The target was a helix-turn-helix domain-containing protein from Pseudomonadota. Its binding site combined a helical surface with two strands and their connecting loop, and was rich in lysine and arginine.

Target sequence: MQNEEVFKIKDVAALLKVGEKTVYSMAQSGELPAFKVRGQWRFSKKDIDEWIEQQKTSSQDLGGDE

Starting 87-residue minibinder: SPIRAVIRLVDEIGEENEGSMRPIVEFFKKRLSKMSENASSDEAFNAVNELLNDYDDLMLENGASEREERAFARFSDELQLRVVKAL

Computed backbone of the complex, before any changes:
């Protein structure tokens, strides 16, 4: 519980330095790990941190020469 | 203006739902009507998110019924989607 922080759209927007509309669109499309609470997007800090790490790894793995 | 566009969308959602969302619609319109007409599209979307959070907090504090929560969930889903597309 102490390490399980839940973010709102505005929190993720600040973290990733993007607009709230961008975060909404990424959640809606499935690009960001998200879940809904009464119609509003929420994000687990743990899941967002893991997503960020995956983006770093995917960028390195896209060295796509065979 | 972006704020007036949001107010129109709030009205449309309310009309499509035969009054089941009346308290939510009244809450949103009252607060949006006091906001600056000079707000940008991004500022209007941010305001929608804050008002959704505010209404959600009120429902939890007041012990909203399952029916009321489902109506709000439906309203939240529709409004966000329409505002993103319109603005």
């Amino acid at each position: 519980m102490q390490n399980e922080e839940v973010f709102k759209i505005k929190d993720v927007a600040a973290l990733l330095k993007v607009g709230e509309k961008t975060v909404y669109s990424m959640a809606q499309s499935g690009e960001l790990p998200a879940f809904k609470v009464r119609g509003q997007w929420r994000f687990s800090k743990k899941d967002i941190d893991e997503w960020i790490e995956q983006q770093k790894t995917s960028s390195q793995d896209l060295g796509g020469d065979e | 203006s972006p704020i007036r566009a949001v107010i129109r969308l709030v009205d449309e959602i309310g009309e499509e739902n035969e009054g089941s969302m009346r308290p939510i619609v009244e809450f949103f319109k009252k607060r949006l009507s006091k906001m600056s007409e000079n707000a940008s599209s991004d500022e209007a979307f941010n305001a929608v998110n804050e008002l959704l959070n505010d209404y959600d907090d009120l429902m939890l504090e007041n012990g909203a019924s399952e029916r009321e929560e489902r109506a709000f969930a439906r309203f939240s889903d529709e409004l966000q989607l329409r505002v993103v597309k319109a603005l």

Binder helix 3 ran past target E20, K10 and R42, while helix 4 reached from target R38 to Y24. All structures and binding outcomes described here were computed rather than measured. Each trial made replacements in the baseline, the best binder so far.

## Trial 1

The predicted effect of F45Y, L52I and Q80N was strongly negative. Binder F45 had rested against target E20, K21 and Y24, binder L52 had grazed target Q40, and binder Q80 had hydrogen-bonded to the backbone of target G39. The variant could not be placed reliably, leaving the cause unclear.

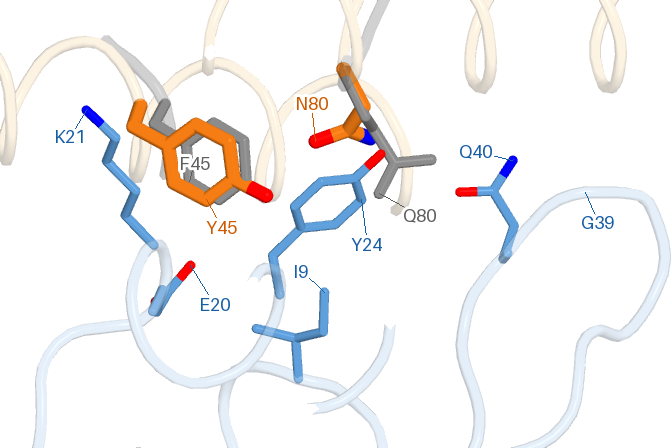
F45Y and Q80N, with old side chains in gray, new ones in orange, and target residues including E20, Y24 and G39 in blue. These views use one predicted model apiece and draw its polar contacts as dashes; the description keeps to bonds found in a majority of the models.

## Trial 2

F45I, D77E and L81Q also had a strongly negative predicted effect. Besides removing the ring at position 45, they altered the partners of target K36 and Y24. No dependable complex emerged to show which change mattered.

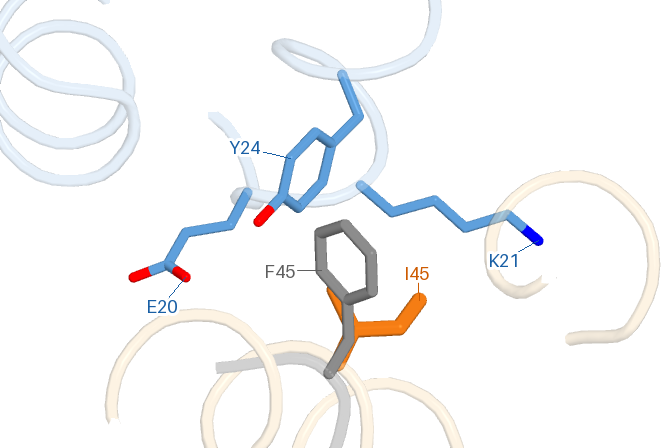
F45I beside target E20, K21 and Y24.

## Trial 3

With N53D and D77E, the predicted effect was neutral. Binder D53 turned a hydrogen bond with target R42 into a salt bridge, and binder E77 kept the bridge to target K36. Bonds to target K10 and G39 were lost elsewhere, perhaps offsetting any gain.

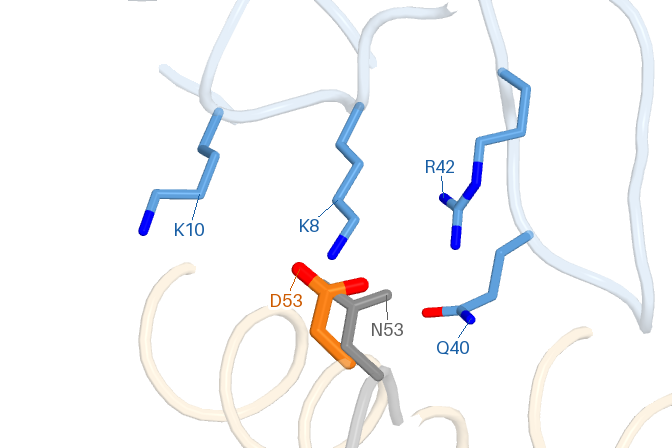
N53D among target K8, K10, Q40 and R42.

## Trial 4

L52Q and D56T produced a large negative predicted effect. Both new side chains engaged target Q40, but neutral threonine could not keep the salt bridge to target R38. Binder E69 formed its own bridge to that arginine, apparently without compensating, and the hydrogen bond to target G39 disappeared. The starting design remained the baseline.

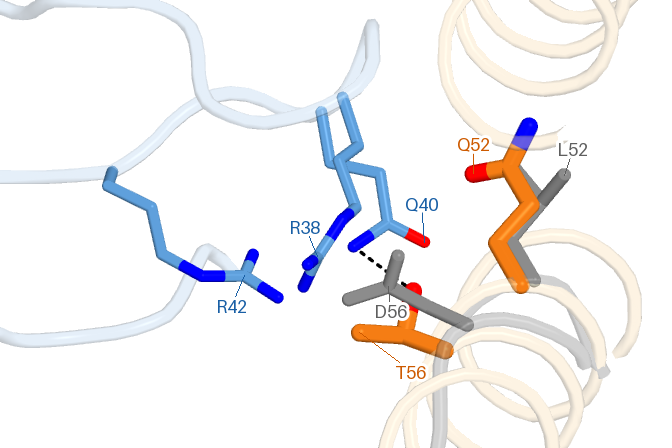
D56T and L52Q near target R38, Q40 and R42.

## Trial 5

For S76A, Q80M and V84Y, the predicted effect was positive. The larger binder Y84 retained packing against target K21 and Y24 and reached target S25 with a hydrogen bond. Binder M80 gave up the bond to target G39 but still lay against target Y24, a suitable aromatic partner for methionine. Binder A76 stayed against target G39, while binder F72 and L87 gained contacts with target Q40 and K21, respectively.

The broader interface plausibly explained the gain, although no replacement was tested alone. All three entered the baseline.

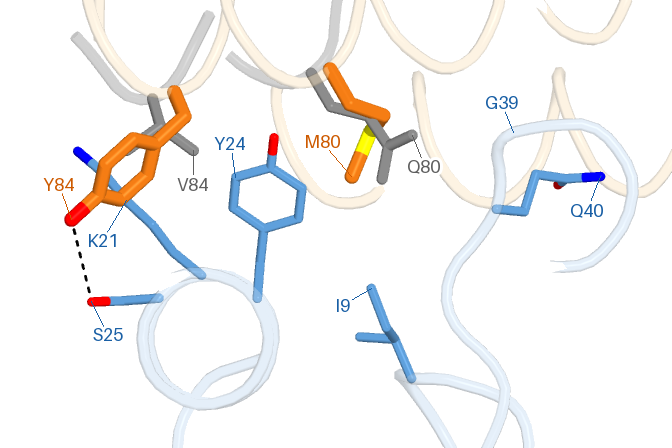
V84Y and Q80M with target residues including K21, Y24, S25 and G39.

## Trial 6

Combining F45Y, N49F and L81F had a strongly negative predicted effect. Phenylalanine could not reproduce the side-chain hydrogen bonding of binder N49, a partner of target E20, and the added bulk may have crowded the interface. Without a reliable model of the complex, this remained conjecture.

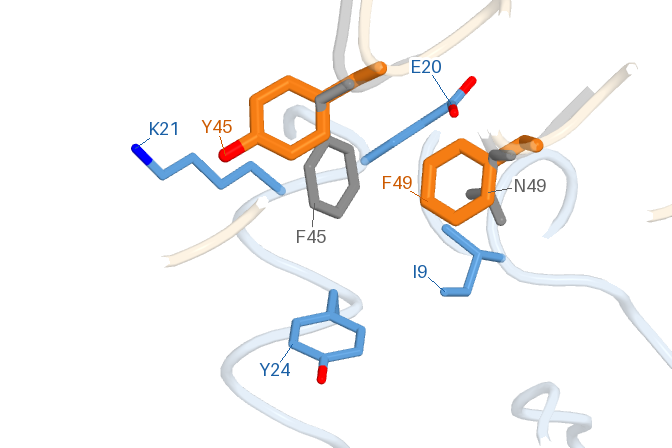
N49F and F45Y near target I9, E20, K21 and Y24.

## Trial 7

The predicted effect of N49T and D77E was positive. Binder T49 preserved the hydrogen bond to target E20, and binder E77 the salt bridge to target K36, so the contacts offered no clear explanation. D77E had brought no net gain in trial 3, leaving its share uncertain. Both replacements were carried forward.

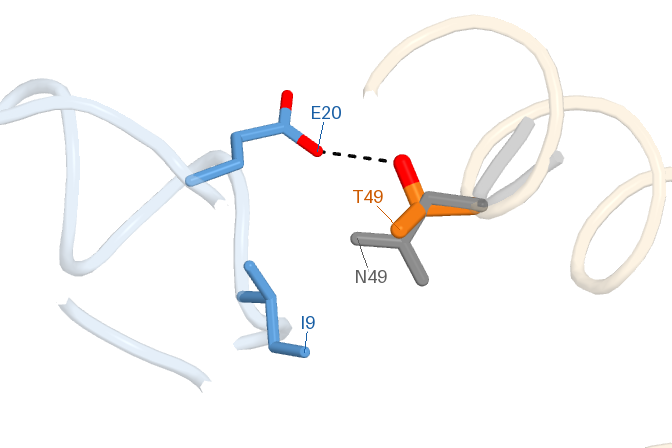
N49T beside target I9 and E20.

## Trial 8

N46G, T49P and E69M left the prediction essentially unchanged. Binder G46 and P49 only brushed target E20, while binder M69 still lay against target R38. New contacts elsewhere, including a hydrogen bond from binder D56 to target Q40, may have balanced the losses. The baseline was retained.

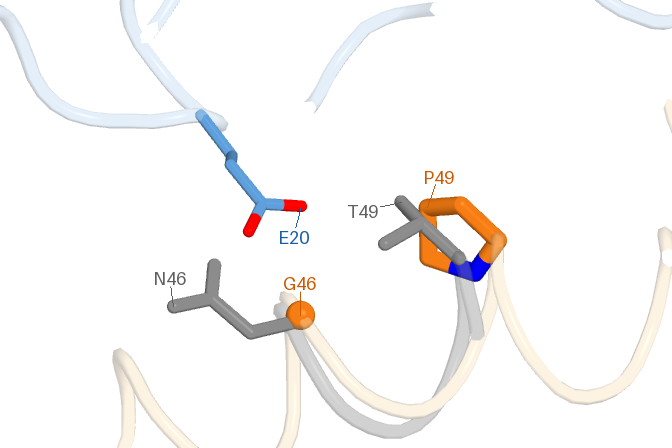
T49P and N46G beside target E20.

## Trial 9

Together, I7R, R67A and L79I had a neutral predicted effect. None of these positions touched the target consistently, before or after replacement, which probably explained their tolerance. Extra contacts elsewhere with target R38, G39 and Q40 brought no advantage.

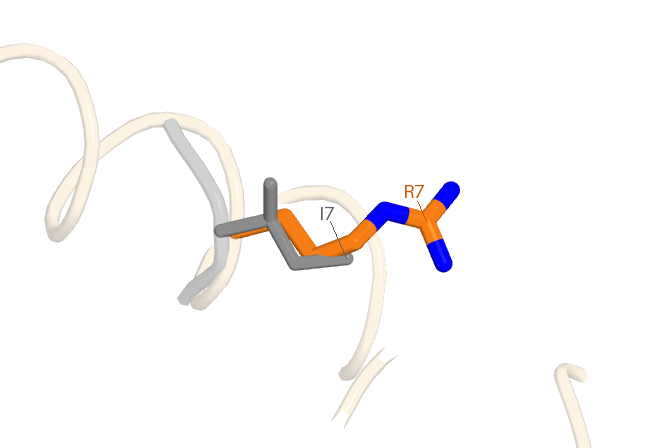
I7R, with no target residue close enough to be drawn.

## Trial 10

A39L and L81P made no appreciable predicted difference. Binder position 39 lay in a loop without lasting target contact. Proline at 81 lost the backbone hydrogen bond to target Y24, suggesting that this bond was dispensable in this baseline.

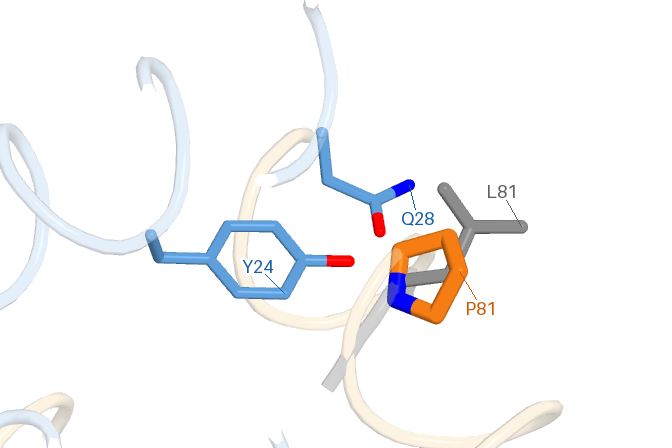
L81P near target Y24 and Q28.

## Trial 11

The predicted effect of I7R, E50A and L81P was again neutral. Alanine removed the salt bridge from binder E50 to target K10, but also removed a negative charge close to target E20. Lost attraction and relieved repulsion may have cancelled, while the other replacements behaved as before.

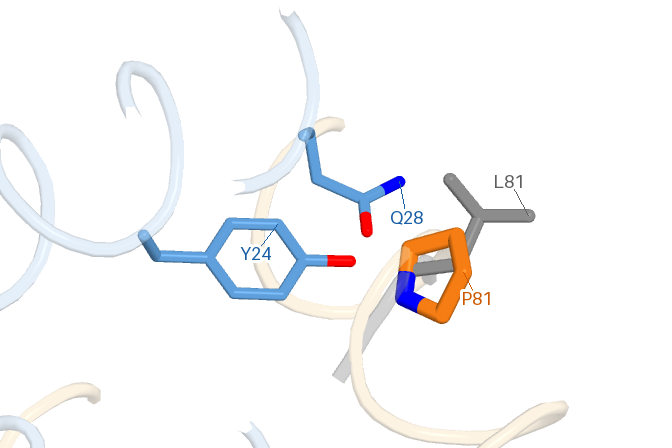
L81P alongside target Y24 and Q28.

## Trial 12

Pairing I7R with N53D had little predicted effect. Binder R7 stayed clear of the interface, and binder D53 again formed a salt bridge with target R42. As in trial 3, the charge pair seemed no better than the hydrogen bond, possibly because charged groups cost more to withdraw from water.

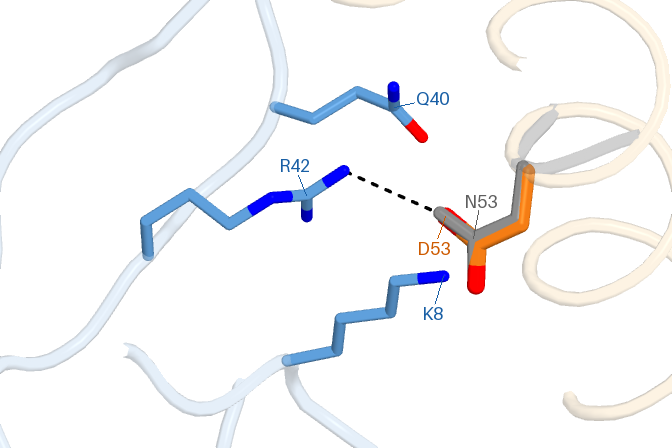
N53D with target K8, Q40 and R42.

## Trial 13

For T49Q and L81M, the predicted effect was strongly negative. Binder M81 kept the backbone bond to target Y24, whereas binder Q49 lost the hydrogen bond to target E20 and only grazed it and target I9. Proline had lost that bond in trial 8 without a net penalty, so glutamine's length was a likelier problem, though methionine could not be excluded.

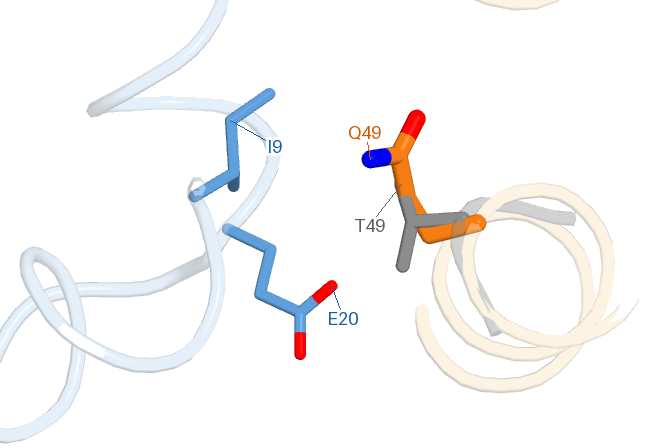
T49Q beside target I9 and E20.

## Trial 14

L60Q and A73W had a negative predicted effect. Binder W73 still touched target R38, but that arginine lost its salt bridge with binder D56, its packing with binder E69 and its light contact with position 60. The bulky ring may have displaced it from these partners.

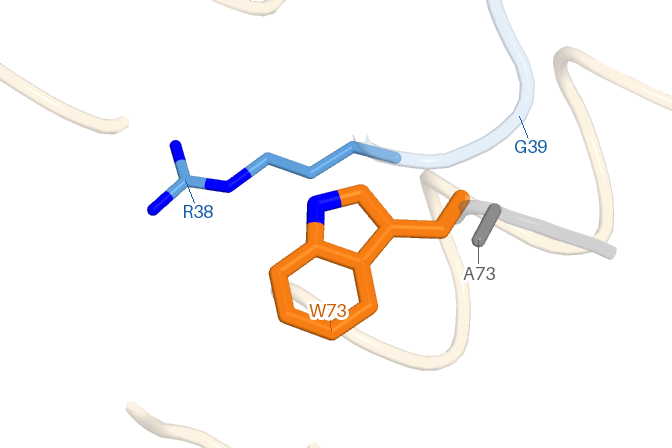
A73W near target R38 and G39.

## Trial 15

A large negative predicted effect followed F45M, L52I and E77D. They changed the side chains facing target Y24, Q40 and K36, and no trustworthy bound arrangement was found. Loss of binder F45 was a plausible cause, shared with trials 1, 2 and 6, but was never isolated.

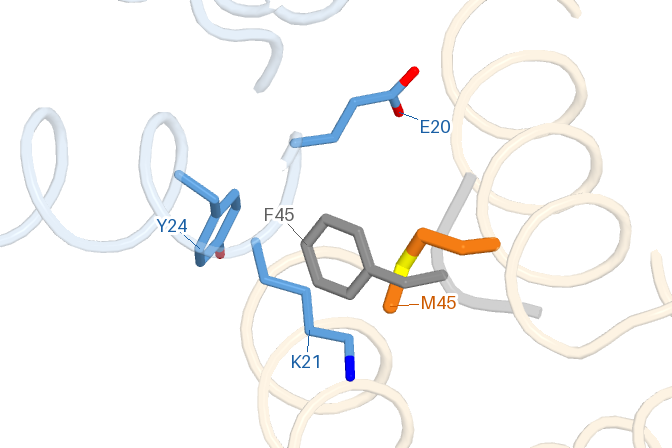
F45M beside target E20, K21 and Y24.

## Trial 16

With L60W, F72V and E77D, the predicted effect was negative. The smaller binder V72 no longer lay against target Q40, and binder W60 found no stable contact. Binder D77 kept the salt bridge to target K36, so lost packing may have mattered, although the shorter acid could also have contributed.

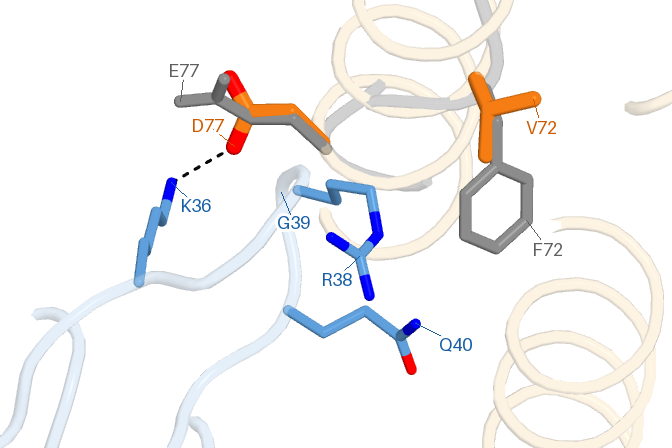
E77D and F72V near target K36, R38, G39 and Q40.

## The final design

The best design came from trial 7 and carried N49T, S76A, D77E, Q80M and V84Y. Its predicted binding was better than that of the starting design, and its interface was modelled with confidence.

Final sequence: SPIRAVIRLVDEIGEENEGSMRPIVEFFKKRLSKMSENASSDEAFNAVTELLNDYDDLMLENGASEREERAFARFAEELMLRVYKAL

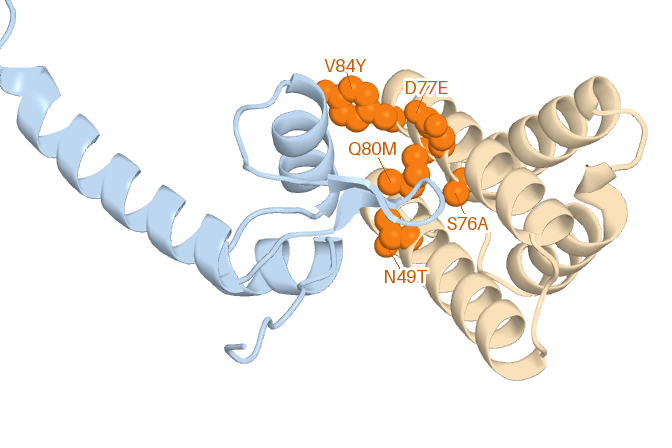
The final complex, with the target in pale blue, the binder in pale orange and side chains differing from the start as orange spheres.

Against target K21 and Y24, the predictions favored large aromatic or nonpolar side chains: binder F45, M80 and Y84, the last also hydrogen-bonding to target S25. Beside target E20, they favored a compact residue such as threonine at 49. Along the target's strands and loop, the preferred design offered acids, binder D56 for target R38 and binder E77 for target K36, with small alanines at 73 and 76 and phenylalanine at 72 against target Q40. The salt bridges available at binder positions 50 and 53 appeared optional.

The predictions disfavored combinations that replaced binder F45 or L52, removed the charge at 56, put a long or bulky residue at 49 or 73, or shrank the side chain at 72. Because every trial changed several positions, each of these preferences remained an inference.